Substitutions in a nanobody against a TonB-dependent receptor plug domain

The target, a TonB-dependent receptor plug domain-containing protein from Flavobacteriaceae (possibly one domain of it): MSCKSQQDGVIIESAKQPNNEVSNLKVEIPLSDYLRQLSGVTVRGSGDDISIRVRSGGNSLVMSSEPLFLINGNQFNGSFNELTGIISTADIKSVQVYKDASDTSFYGVRGANGVISIKLK

The starting nanobody: QVQLVESGGGLVQPGGSLRLSCAASGSVSVMNLVGWYRQAPGEQRESVASMNRRGETYYADSVKGRFTISRDNAKNTVALQMNSLKPEDTAVYYCHAFLILEDSAPNYWGQGTQVTVSS

In silico complex, binder last:
Amino acid sequence: MSCKSQQDGVIIESAKQPNNEVSNLKVEIPLSDYLRQLSGVTVRGSGDDISIRVRSGGNSLVMSSEPLFLINGNQFNGSFNELTGIISTADIKSVQVYKDASDTSFYGVRGANGVISIKLK
Amino acid sequence: QVQLVESGGGLVQPGGSLRLSCAASGSVSVMNLVGWYRQAPGEQRESVASMNRRGETYYADSVKGRFTISRDNAKNTVALQMNSLKPEDTAVYYCHAFLILEDSAPNYWGQGTQVTVSS
């Protein structure tokens, strides 16, 4: 599958295999590096101070909020840094990002900044 | 099924202290994350403090240095020591636990306990 980088930023509804999913994660590679591969995901910071953002095509009045993380379909209400303290990349089967309002509206205002769904092995 | 029951809320003057306790029907030592959230009227529920199985703690900036989360695995409880309380800390406080299972990752919530900081 090709990665579309023609417009720096959000790639919504890629025409081919969605760049919204990654699998076969290796333990030696941080989750943040895998997230950086996902279309529309921006990773800032380093070490213990990493923040994640998901860009969508919609207009948002809420600045700077992280996306909603799901673990095995259940909402995780903490930050990315809390998340990495409870799961390891070795335990992850796949990670998928949802950017469009049609995909995130189920989650209400919690999903307004995008949703990152993590499935565990 | 895990049940969480909070206690220790009440009315306190600014600058005072309260200790919240949360009794769990399931083992807190196996919970991937335990913690406290709060919700003031008209506000979204927000994280206050949490602790993972390794004992690493996380605090909201607004409570850092004033609140301390602790866990007693033998008593199966999670506590929140709240010092130097301010009117802005007035909220319903909820005990929370997050557990990762093979095919799910349920959240468990207590019913909440009211903390009111007022003169």

The site spans target strand residues I71, N74, Q75, F76 and L120, helix residues N81, E82, G85 and I86, and adjoining loops. The nanobody, numbered sequentially, meets it with all three CDRs and framework Y37. Every structure and binding outcome here is computed, not measured. Each mutant is made from the running best, initially the starting nanobody, and compared with it. Substitutions always name binder residues.

In CDR3, S104 grazes target N72 and N74, and N107 hydrogen-bonds to the target's Q75 backbone. How would you categorise S104->K with N107->E? Strongly affinity-reducing, by prediction. No reliable pose emerges. Losing the asparagine's hydrogen-bond donor may matter, though the lysine could also contribute.

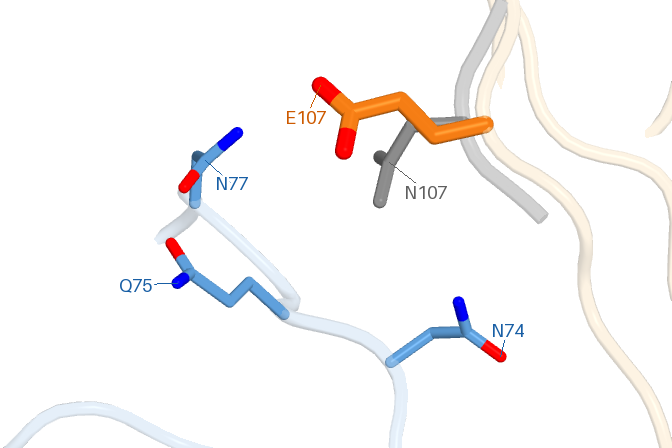
N107->E laid onto the earlier pose near target N74, Q75 and N77, with the old side chain gray, the new one orange and target residues blue. Only one of the repeated predictions is pictured each time, with dashes for its possible hydrogen bonds; the discussion ignores those that don't recur across predictions.

E56 in CDR2 brushes target G85, and E102 in CDR3 brushes target N72 and K121. What's the verdict on E56->D with E102->R? Favourable: predicted binding improves, and this becomes the running best. D56 has no steady contact, R102 only grazes N72, and binder A105 now packs against target N74. These small changes don't explain the gain.

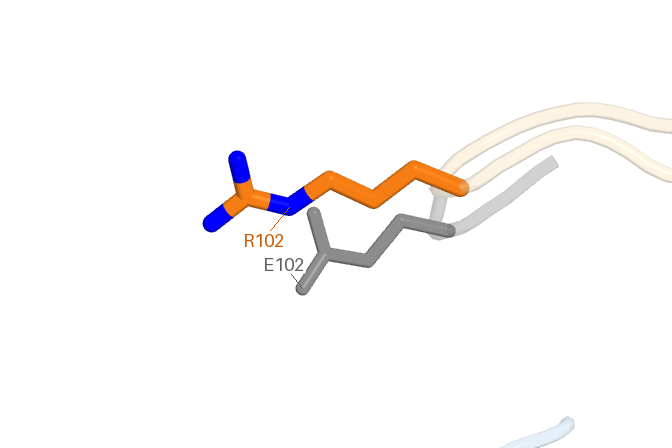
E102->R, with no target residue close enough to draw.

L33 in CDR1 rests on target F76 and I86, while R54 in CDR2 hydrogen-bonds to the target's G85 backbone. What do you predict for L33->F with R54->S? Probably much weaker engagement. The model cannot place the binder confidently. A rigid ring may crowd the hydrophobic patch, and serine may be too short to reach G85.

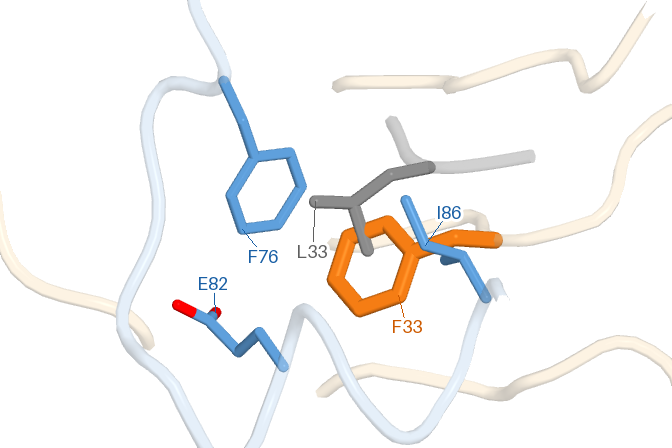
L33->F beside target F76, E82 and I86.

V30 in CDR1 has no steady contact, and S50 in CDR2 hydrogen-bonds to target E82. How does binding shift, if at all, with V30->S and S50->K? It shifts upward in the prediction, giving a new running best. S30 stays free, while K50 packs against E82, forms a salt bridge with it and bonds to the target's N77 backbone. Binder N107 gains a bond to N77 and L101 one to N72, but three binder-to-target contacts go: L33 to I86, Y37 to N77 and R54 to G85. Charge pairing plausibly helps, though it isn't isolated.

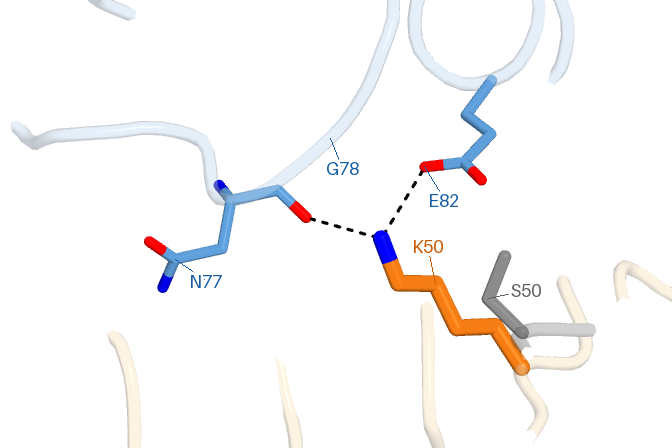
S50->K beside target N77, G78 and E82.

In CDR3, F98 packs against target I71, F76 and I86, and I100 against target I71 and L120. Would F98->G with I100->M help or hurt? Hurt, and badly, the model predicts. The binder adopts a different pose, with G98 making no steady contact and M100 lying against target G47, I50, F80, N81 and T84. Removing the ring probably takes away an anchor for the original pose.

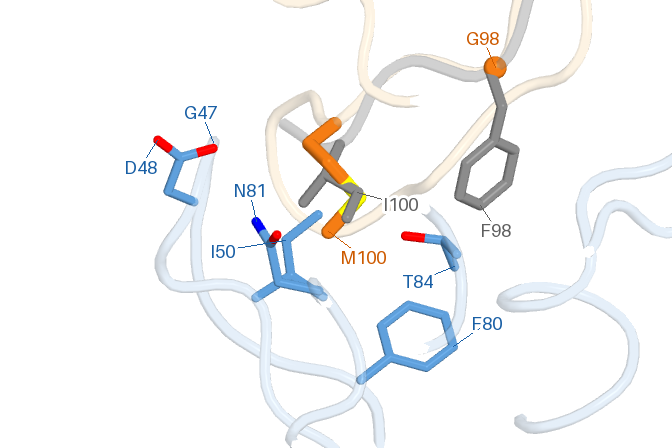
I100->M and F98->G, with the old binder laid onto the new pose, near target G47, D48, I50, F80, N81 and T84.

Y58 in CDR2 leans on target E82, and the backbone of L101 in CDR3 bonds to target N72. Should you worry about Y58->W with L101->N? Yes, binding is predicted to worsen sharply. W58 still packs on E82 and binder L33 recovers target I86, but N101 only grazes N72. A side-chain change may disturb a backbone bond by reshaping the loop, although the bulkier tryptophan could also be responsible.

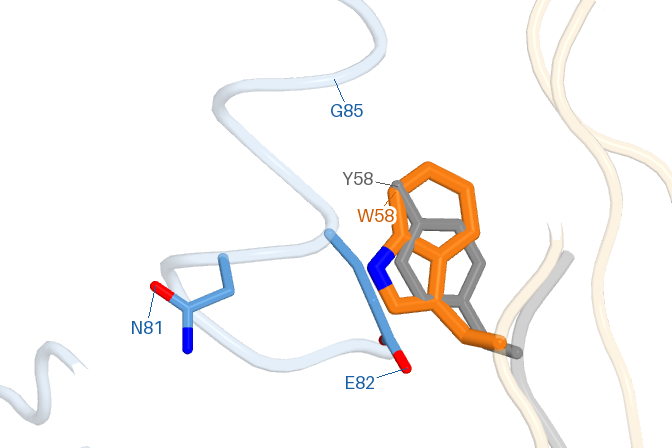
Y58->W beside target N81, E82 and G85.

K50 engages target E82 and N77, while P106 in CDR3 skims target N74. Which category fits K50->S with P106->V? Affinity-enhancing, by prediction, and both are carried forward. S50 hydrogen-bonds to E82 again, and V106 has no steady contact. The earlier contacts of binder L33, Y37 and R54 are back, while A105 loses target I71 and N107 loses target N77. The salt bridge thus appears dispensable. Since both directions at position 50 accompany gains, the partner substitutions may matter, but neither is tested alone.

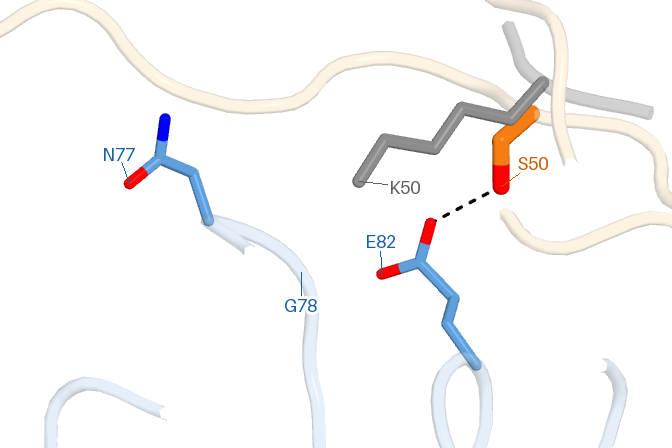
K50->S beside target N77, G78 and E82.

F98 covers target I71, F76 and I86, and D103 in CDR3 just reaches target N72. What's your verdict on F98->Q with D103->G? Unfavourable, with far weaker predicted binding. No dependable pose is found. Polar glutamine is probably a poor match for three hydrophobic partners, and glycine may loosen the loop.

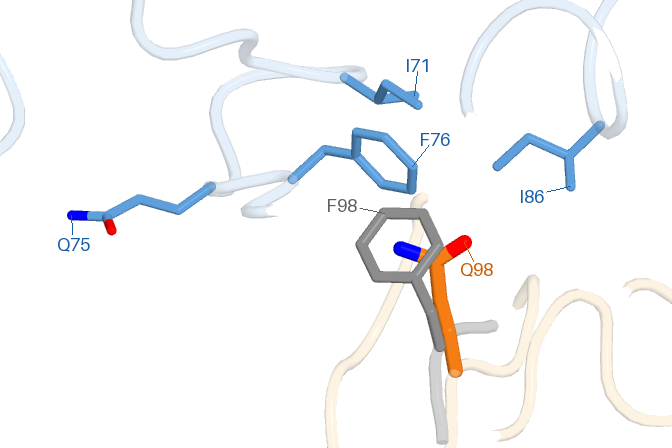
F98->Q laid onto the earlier pose near target I71, Q75, F76 and I86.

Y58 now packs against target N81 and E82, and L101 keeps its backbone bond to target N72. What follows for engagement from Y58->E with L101->P? It is probably far weaker. The pose becomes uncertain. Glutamate would bring negative charge toward E82, while proline lacks a backbone NH and restricts the loop's shape, so either could be the cause.

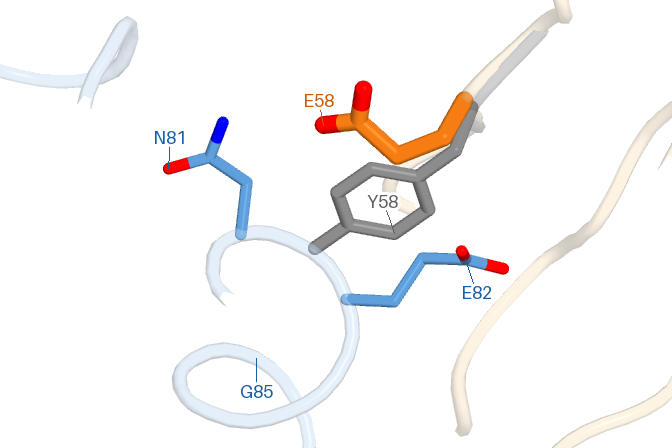
Y58->E laid onto the earlier pose near target N81, E82 and G85.

N52 in CDR2 hydrogen-bonds to the target's G85 backbone, and F98 sits on the hydrophobic patch. Can you tell which way binding moves with N52->L and F98->T? It is predicted to shift steeply downward. The model settles on no convincing pose. Leucine's side chain cannot hydrogen-bond, and threonine is probably too small to replace the ring.

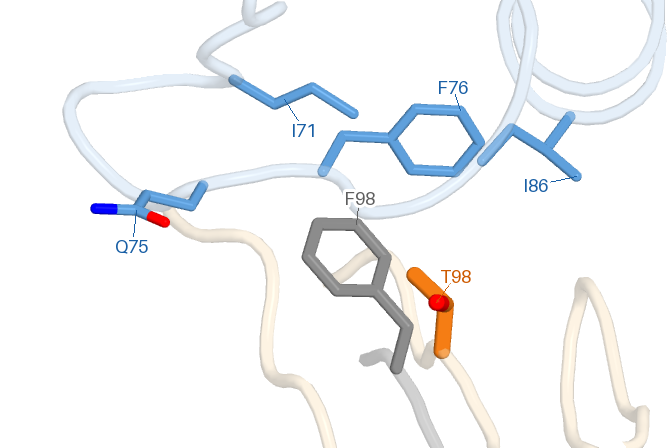
F98->T beside target I71, Q75, F76 and I86.

S50 bonds to target E82, and Y58 packs against both E82 and target N81. Do S50->Y and Y58->F help or hurt the interaction? They are predicted to hurt greatly. The binder has no trustworthy placement. Position 50 accepts flexible lysine, so a rigid ring, more than length, may be the trouble. The loss of Y58's hydroxyl could count too.

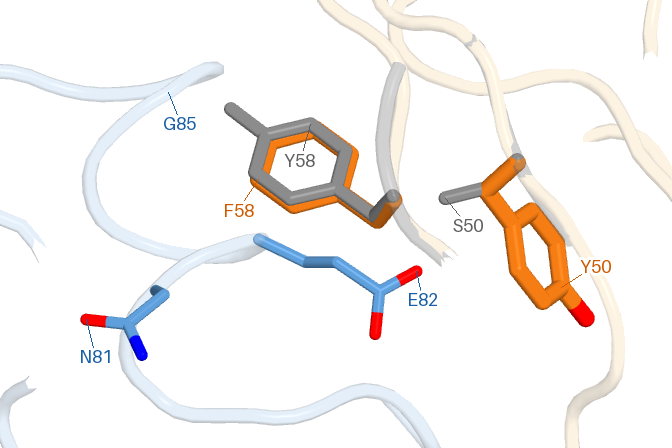
Y58->F and S50->Y laid onto the earlier pose near target N81, E82 and G85.

N52 and N107 bond to the target backbone at G85 and Q75, respectively. Is there reason to fear that N52->L with N107->F might wreck binding? Yes, a large loss is predicted. No credible pose remains. Both amides give way to hydrophobic groups, which would leave those backbone sites without their partners.

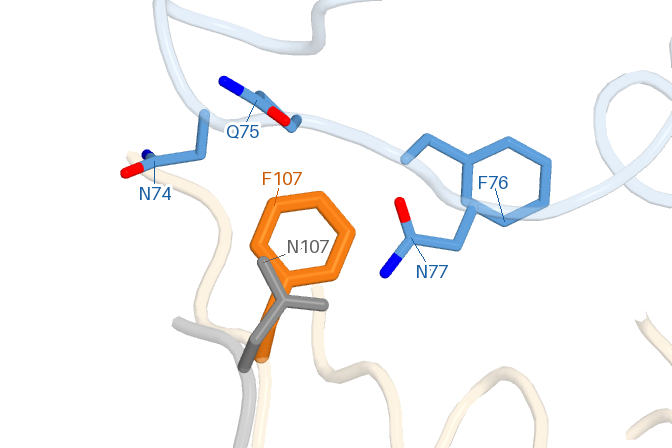
N107->F beside target N74, Q75, F76 and N77.

Y58 lies against target N81 and E82, and D103 grazes target N72. How would you class Y58->D with D103->R? Strongly affinity-reducing in the model. D58 still touches E82, putting like charges together, and R103 only brushes N72. Binder R54, S104 and A105 lose contacts with target G85, N72 and N74, respectively. Repulsion is a plausible contributor, but mutants carrying neutral rings at 58 also fall, so tyrosine's particular fit may matter.

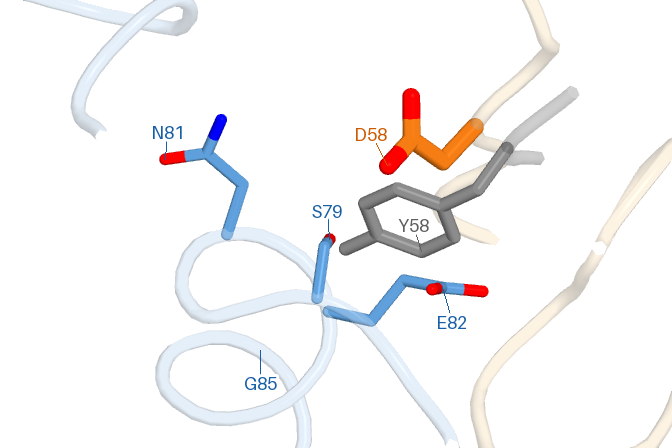
Y58->D beside target S79, N81, E82 and G85.

N52 bonds to the target's G85 backbone, and L101's backbone to target N72. What's the call on N52->D with L101->V? Unfavourable, with weaker predicted binding. Both bonds fade to glancing contacts. Binder L33 gains packing on target E82 and S104 a bond to target N74, while A105 loses its packing there. Aspartate keeps asparagine's shape but cannot donate to a backbone carbonyl, and branched valine may shift the loop.

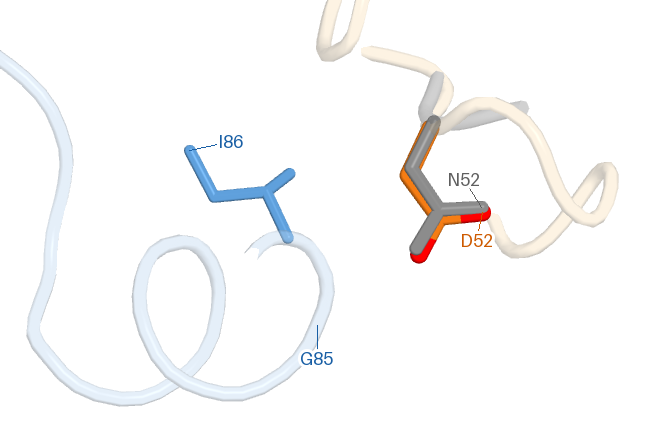
N52->D beside target G85 and I86.

S50 bonds to target E82, and I100 nestles against target I71 and L120. What do you expect from S50->H with I100->M? Probably much weaker engagement. The model offers no firm pose. Histidine is another ring at 50, and flexible methionine may fit less snugly than isoleucine.

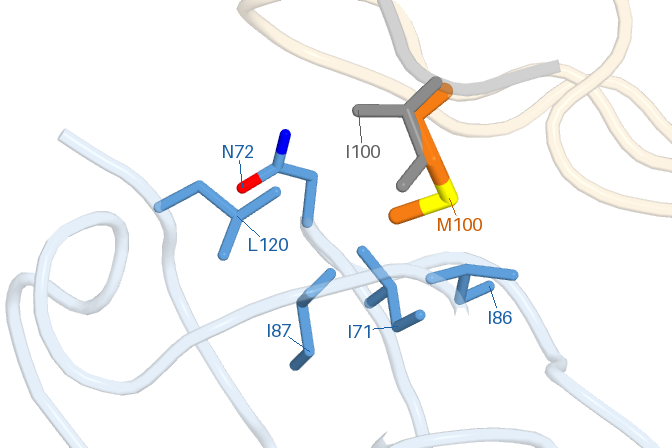
I100->M laid onto the earlier pose near target I71, N72, I86, I87 and L120.

V28 and S30 in CDR1 make no steady target contact. How, if at all, does binding shift with V28->I and S30->I? It hardly shifts in the prediction, and the running best stands. Neither isoleucine engages the target, so the extra hydrophobic bulk presumably has nothing to pack against.

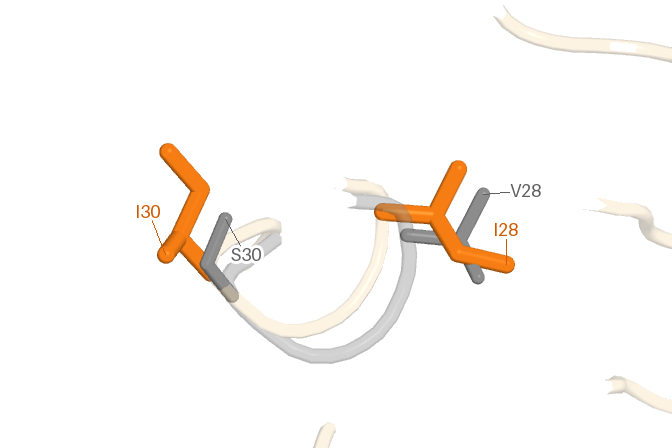
V28->I and S30->I, with no target residue close enough to draw.

D56 has no steady contact, and N107 bonds to the target's Q75 backbone. Would D56->I with N107->D help or hurt? Hurt, according to the model. I56 stays off the target, and D107 only skims Q75 and target N77. The missing amide donor is the likelier cause, consistent with the mutants carrying glutamate or phenylalanine at 107.

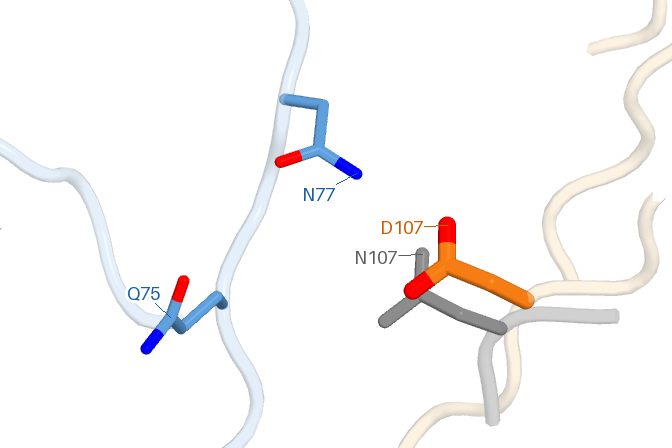
N107->D beside target Q75 and N77.

The best design overall carries V30->S, E56->D, E102->R and P106->V: QVQLVESGGGLVQPGGSLRLSCAASGSVSSMNLVGWYRQAPGEQRESVASMNRRGDTYYADSVKGRFTISRDNAKNTVALQMNSLKPEDTAVYYCHAFLILRDSAVNYWGQGTQVTVSS

It has a confidently modelled interface and far better predicted binding than the start. None of the four new side chains makes a firm target contact, so the contacts leave the gain largely unexplained.

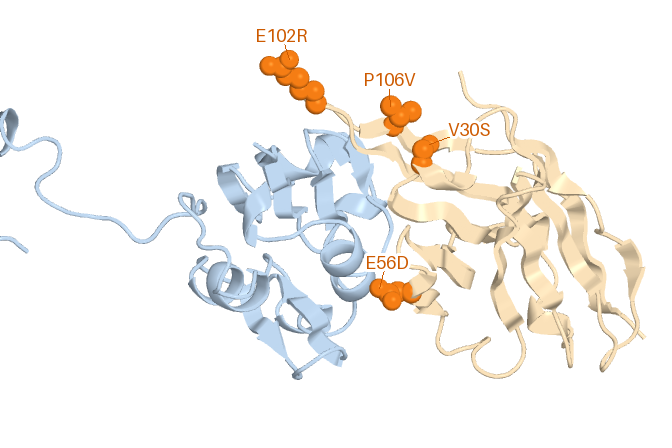
The final complex, with the target pale blue, the binder pale orange and side chains that differ from the start as orange spheres.

For this target, the predictions favor hydrophobic cover over I71, F76, I86 and L120, supplied by an aromatic ring at binder position 98 and aliphatic side chains at 33 and 100. Around that patch they favor hydrogen-bond donors: binder N52 and R54 for the target's G85 backbone, and N107 for its Q75 backbone. Near target E82, they favor tyrosine at binder 58 and serine or lysine at 50. They also favor keeping L101, in a CDR3 whose backbone bonds to target N72 and N74.

Binder positions 28, 30, 56, 102 and 106 appear to allow change. The predictions discourage small or polar residues at 98, rings at 50, acids at 58, and acidic or hydrophobic replacements at 52 and 107. Because all substitutions come in pairs, these preferences for single positions remain inferences.